The target is a DUF3630 family protein from an unclassified Mucilaginibacter.

Target sequence: MKSITNEIGFKEITIVDDCDFELFYLCAENLGKLLGIAYTNQVHDFDSIYWEFDFMGAMFILHYNIYLGISIYSQKGKDSSPADNKILDEIYELIKDSSIVS

Starting binder sequence: SGGEELSDEEAKAKLLELREEMRDAIRKNRVKEVRKIYKQEEEVIRRASNPSFRAYMEEKNKRDYLAALKRVKERGGDEEYLLNN

Every structure and binding outcome described here comes from computer prediction, not from measurement.

Q: The binder's Arg23, in the first helix, forms a salt bridge with target Asp18 and a hydrogen bond to the backbone of target Cys19. What happens with tyrosine in place of Arg23?

A: The modelled interaction gets weaker, so the starting sequence remains the working design. Tyrosine rests against target Ile66 but makes neither polar contact. This acidic loop probably prefers a positive charge to a ring.

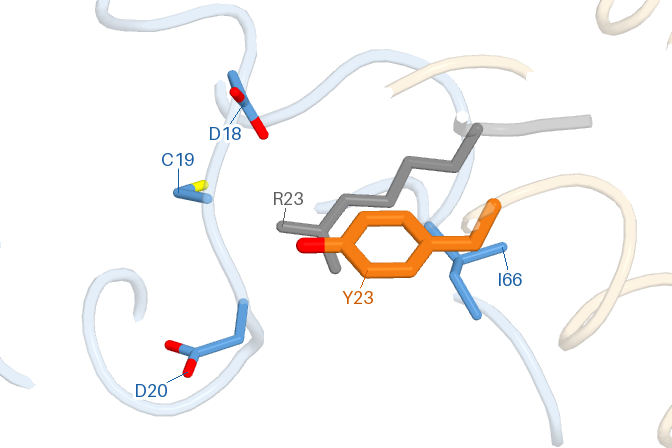
Tyrosine in place of Arg23 near target Asp18, Cys19, Asp20 and Ile66, with the old side chain gray, the new one orange and target residues blue. Here and below, any dashes link polar atoms that lie close in one sampled model; the text follows the consensus of the predictions, so the two can differ.

Q: In the third helix, binder Asp64 hydrogen-bonds to target Asn65, touches Tyr67 and lies near the like-charged Asp47. How does histidine in place of Asp64 fare?

A: It is computed to be unfavorable and is dropped. Histidine keeps the hydrogen bond, removes the charge repulsion and adds contact with target Leu68, so its contacts do not explain the setback.

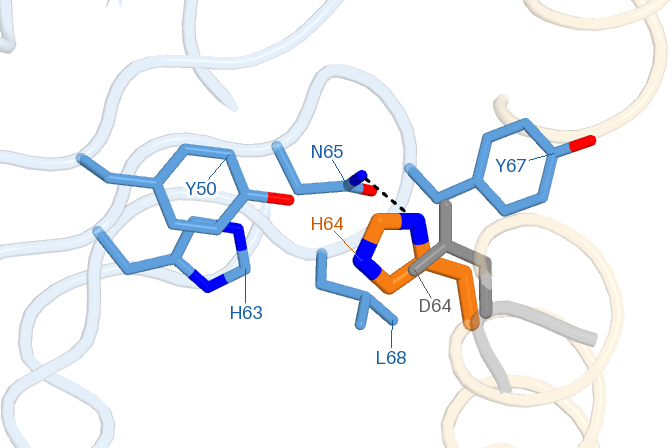
Histidine in place of Asp64, with target Asn65, Tyr67 and Leu68.

Q: Binder Lys12, in the first helix, lies against target Phe46. What does asparagine in place of Lys12 do?

A: By the model, this variant is less likely to bind, and lysine stays. Asparagine still reaches Phe46, but a short polar side chain may cover the ring less well than lysine's long carbon chain.

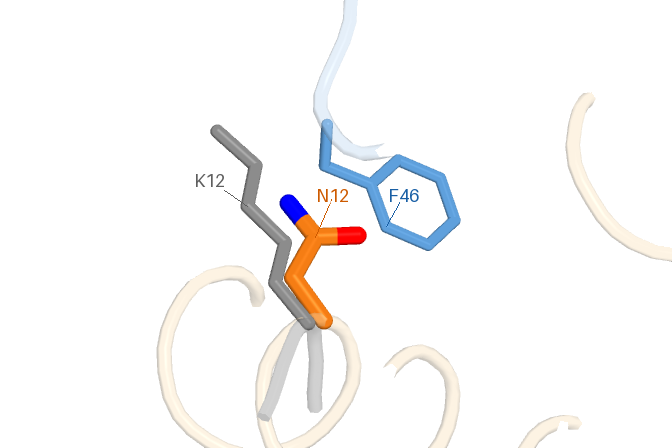
Asparagine in place of Lys12, beside target Phe46.

Q: Binder Ile26 touches target Tyr67, and binder Lys60 forms a salt bridge with target Asp47. What follows from valine in place of Ile26 together with leucine in place of Lys60?

A: The modelled interaction gets much weaker, and both are discarded. The binder can no longer be placed reliably. Less coverage of Tyr67 or a lost charge partner for Asp47 could be responsible, but neither substitution is tested alone.

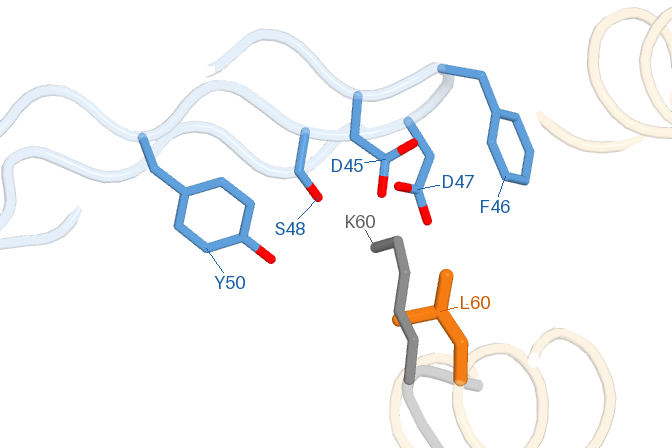
Leucine in place of Lys60, with target Asp45, Phe46, Asp47 and Ser48.

Q: In the binder's third helix, Tyr56 hydrogen-bonds to target Asp45 and Arg75 pairs with target Asp17. What about isoleucine in place of Tyr56 and methionine in place of Arg75?

A: The pair is computed to be unfavorable and is set aside. Neither new residue keeps a consistent hold on the target. Nonpolar side chains are poor partners for aspartates, though the cost cannot be assigned to either position.

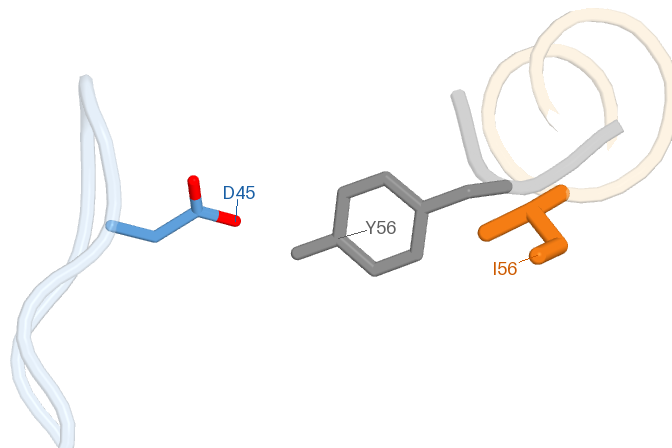
Isoleucine in place of Tyr56, near target Asp45.

Q: Binder Met22, in the first helix, sits against target Tyr67. How does valine in place of Met22 compare?

A: The modelled interaction is about the same, and the working design keeps methionine. Valine also touches Tyr67, suggesting that a smaller hydrophobic side chain can serve here.

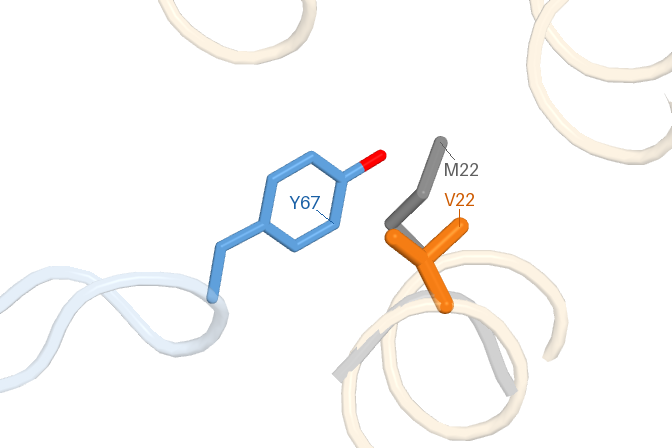
Valine in place of Met22, beside target Tyr67.

Q: Binder Ala68, in the third helix, only grazes target Tyr67 and Leu68. What comes of phenylalanine in place of Ala68?

A: Binding becomes less likely, by the model, so alanine is retained. The prediction gives no dependable arrangement of the two proteins, perhaps because there is too little room for a ring.

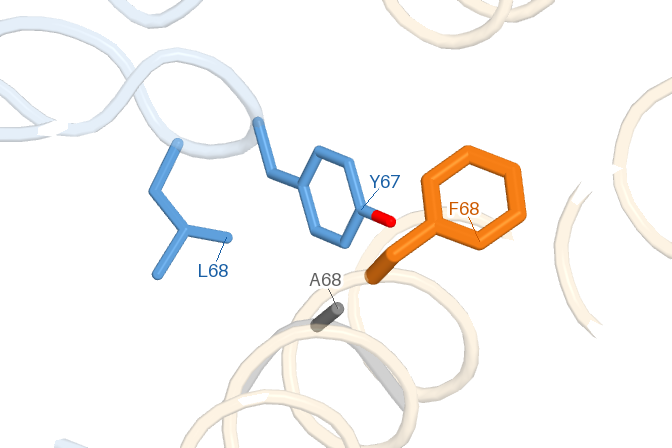
Phenylalanine in place of Ala68, with target Tyr67 and Leu68.

Q: From the second helix, binder Glu41 hydrogen-bonds to target Tyr67. What is the effect of isoleucine in place of Glu41?

A: The computed outcome hardly moves, and glutamate stays. Isoleucine makes no lasting target contact, while binder Arg23 gains contacts with target Asp20 and Tyr67. The hydrogen bond seems dispensable, or its loss is offset.

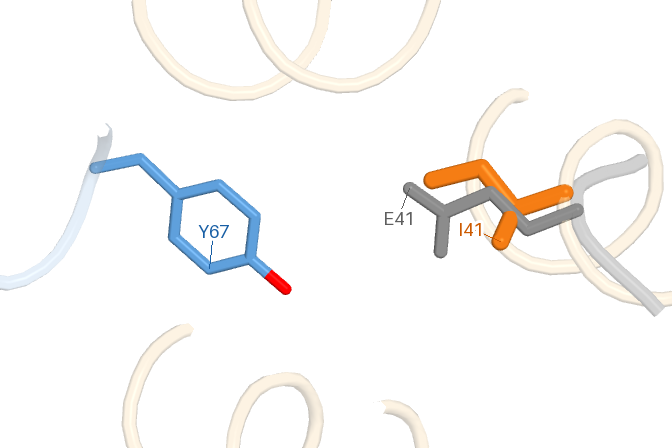
Isoleucine in place of Glu41, near target Tyr67.

Q: Binder Arg23 still engages target Asp18 and the Cys19 backbone. What happens with lysine in place of Arg23?

A: The modelled interaction gets stronger, and this variant becomes the working design. Lysine keeps the backbone hydrogen bond and moves the salt bridge to target Asp20. Elsewhere, binder Lys70 pairs with target Glu7. Lysine's compact charged tip may fit the acidic loop better than arginine's broad one.

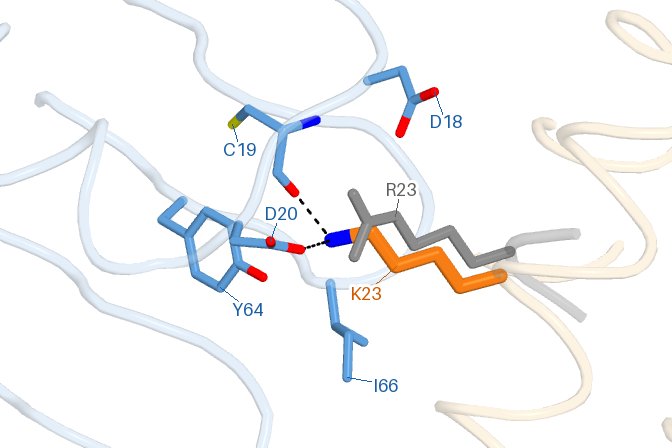
Lysine in place of Arg23, with target Asp18, Cys19 and Asp20.

Q: In the binder's third helix, Lys62 has no regular target contact and Arg63 leans on target Ile8. How do glutamine in place of Lys62 and aspartate in place of Arg63 fare?

A: Together they are computed to be unfavorable, and neither is kept. Glutamine stays clear of the target, and the short aspartate scarcely reaches Ile8. Lost packing may matter, as may making the binder more negative against an acidic target.

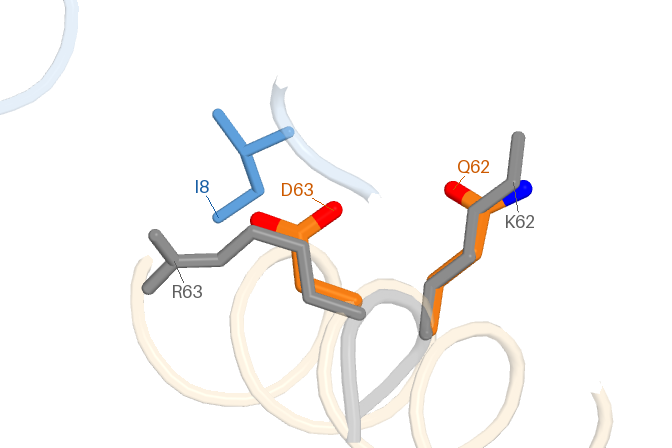
Aspartate in place of Arg63 and glutamine in place of Lys62, with target Ile8.

Q: Binder Glu21, in the first helix, and Val34, in the second, make no persistent target contact. What about glutamine in place of Glu21 with methionine in place of Val34?

A: This variant is more likely to bind, by the model, and both substitutions enter the working design. Neither new residue engages the target, and binder Arg75 loses its salt bridge with target Asp17, so the contacts leave the gain unexplained. Reduced negative charge or better packing within the binder might contribute.

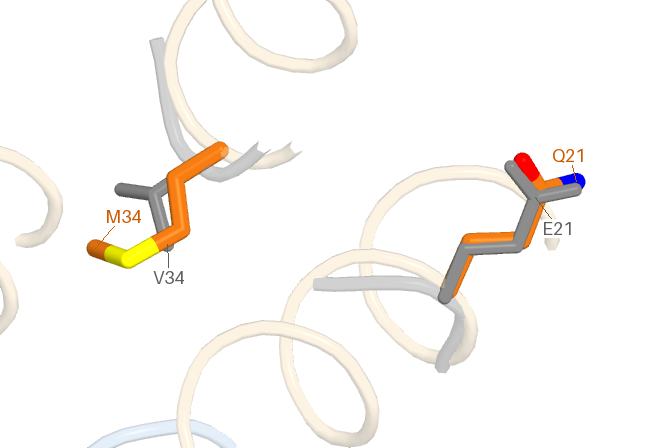
Glutamine in place of Glu21 and methionine in place of Val34, with no target residue close enough to draw.

Q: Binder Tyr65, in the third helix, only brushes target Tyr67. What does phenylalanine in place of Tyr65 do?

A: The modelled interaction is essentially unchanged, and tyrosine remains. Phenylalanine makes the same marginal contact, so the hydroxyl appears to add little.

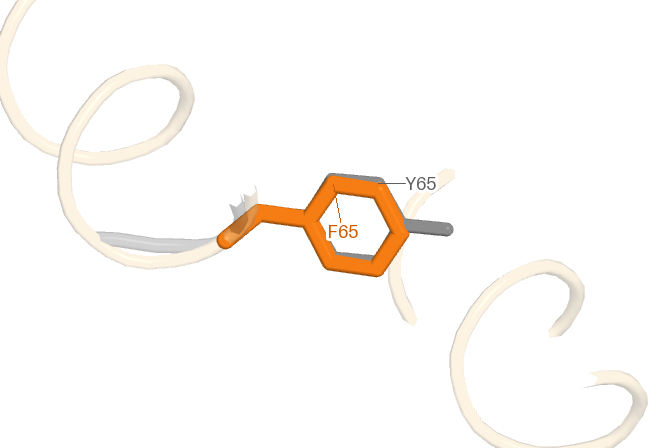
Phenylalanine in place of Tyr65, with no target residue near enough to show.

Q: Binder Lys23 now pairs with target Asp20, hydrogen-bonds to Tyr64 and the Cys19 backbone, and touches Ile66. What follows from phenylalanine in place of Lys23?

A: It is computed to be strongly unfavorable, and lysine stays. The ring lies against target Cys19 and Ile66, but all the polar contacts at this position disappear. As with tyrosine, aromatic packing apparently cannot replace a charged hydrogen-bond donor.

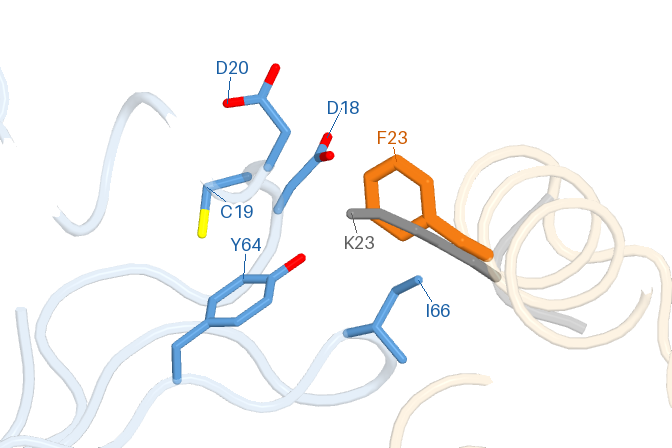
Phenylalanine in place of Lys23, with target Cys19, Asp20, Tyr64 and Ile66.

Q: Binder Arg19, in the first helix, lies among target Phe46, Ile66 and Tyr67 and forms a salt bridge with Asp47. How does lysine in place of Arg19 compare?

A: The modelled interaction strengthens, and the working design takes on the lysine. It preserves those contacts and adds a hydrogen bond to target Tyr67, a plausible source of the gain.

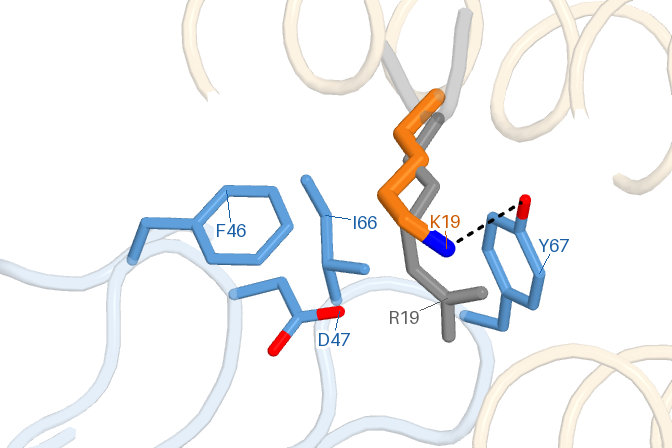
Lysine in place of Arg19, with target Phe46, Asp47, Ile66 and Tyr67.

Q: Binder Leu15, in the first helix, rests against target Phe46. What comes of tyrosine in place of Leu15?

A: By the model, binding is far less likely, and the variant is dropped. Tyrosine still touches Phe46, but binder Lys19 loses its contact with that ring. The bulkier side chain may disturb the fit, despite new hydrogen bonds elsewhere.

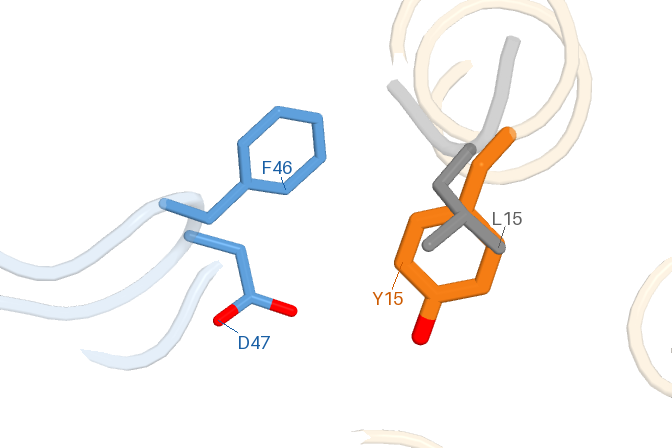
Tyrosine in place of Leu15, with target Phe46 and Asp47.

Q: Binder Glu20, in the first helix, now makes only glancing contact with target Ile66. What happens with serine in place of Glu20?

A: The computed result is about level, so glutamate is kept. Serine has no stable target contact, while binder Lys23 gains a hydrogen bond to the Ile66 backbone. Position 20 seems peripheral.

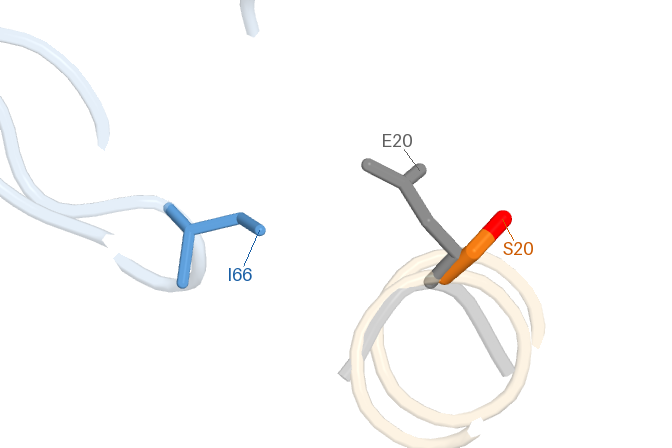
Serine in place of Glu20, near target Ile66.

Q: Binder Arg71, in the third helix, forms salt bridges with target Glu7 and Glu12, touches Leu68 and hydrogen-bonds to its backbone. What about lysine in place of Arg71?

A: The modelled interaction holds about steady, and arginine stays. Lysine hydrogen-bonds instead to the backbones of target Asp17 and Tyr67, while binder Lys70 pairs with Glu7. One polar network seems to stand in for another.

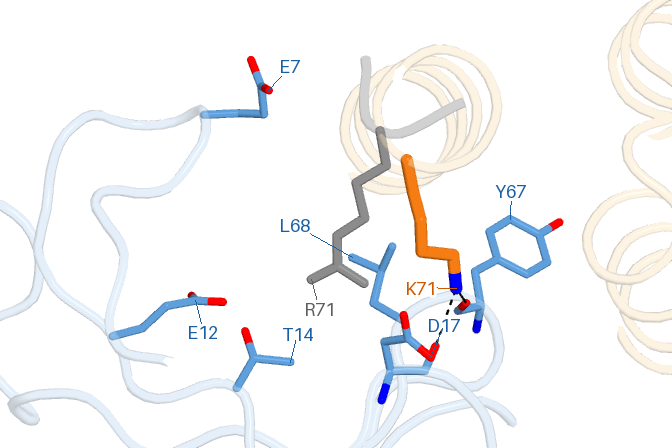
Lysine in place of Arg71, with target Glu7, Glu12, Asp17, Tyr67 and Leu68.

The best design overall carries lysine in place of Arg19 and Arg23, glutamine in place of Glu21 and methionine in place of Val34. Its modelled interaction is much stronger than the starting design's, and its interface is predicted with confidence.

Final binder sequence: SGGEELSDEEAKAKLLELKEQMKDAIRKNRVKEMRKIYKQEEEVIRRASNPSFRAYMEEKNKRDYLAALKRVKERGGDEEYLLNN

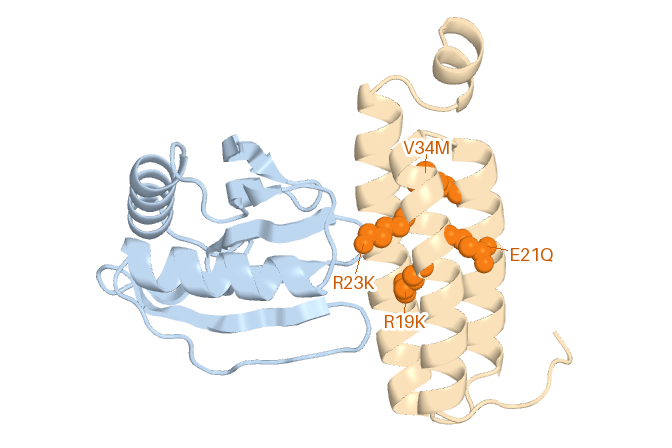
The whole final complex, with the target pale blue, the binder pale orange and side chains that differ from the start as orange spheres.

The predictions favor a binder that covers two aromatic residues on the target and offers positive charges to the acidic loops around them. Target Phe46 is met by binder Lys12, Leu15, Leu16 and Met57, and target Tyr67 by Met22, Ile26 and Ala68. These positions appear to suit aliphatic side chains or lysine's long stem, with leucine preferred to tyrosine at 15 and alanine to phenylalanine at 68.

Lysine is favored over arginine at binder position 19, where it reaches target Asp47 and Tyr67, and at 23, where it reaches Asp20 and the Cys19 backbone. Either serves at 71. Binder Tyr56, Lys60 and Arg63 seem worth keeping, though each is changed only as part of a pair, while positions 20, 22, 41 and 65 tolerate the substitutions tried. The predictions argue against aromatic rings at 15, 23 and 68, asparagine at 12, histidine at 64, and trading charged partners of the target's aspartates for nonpolar ones.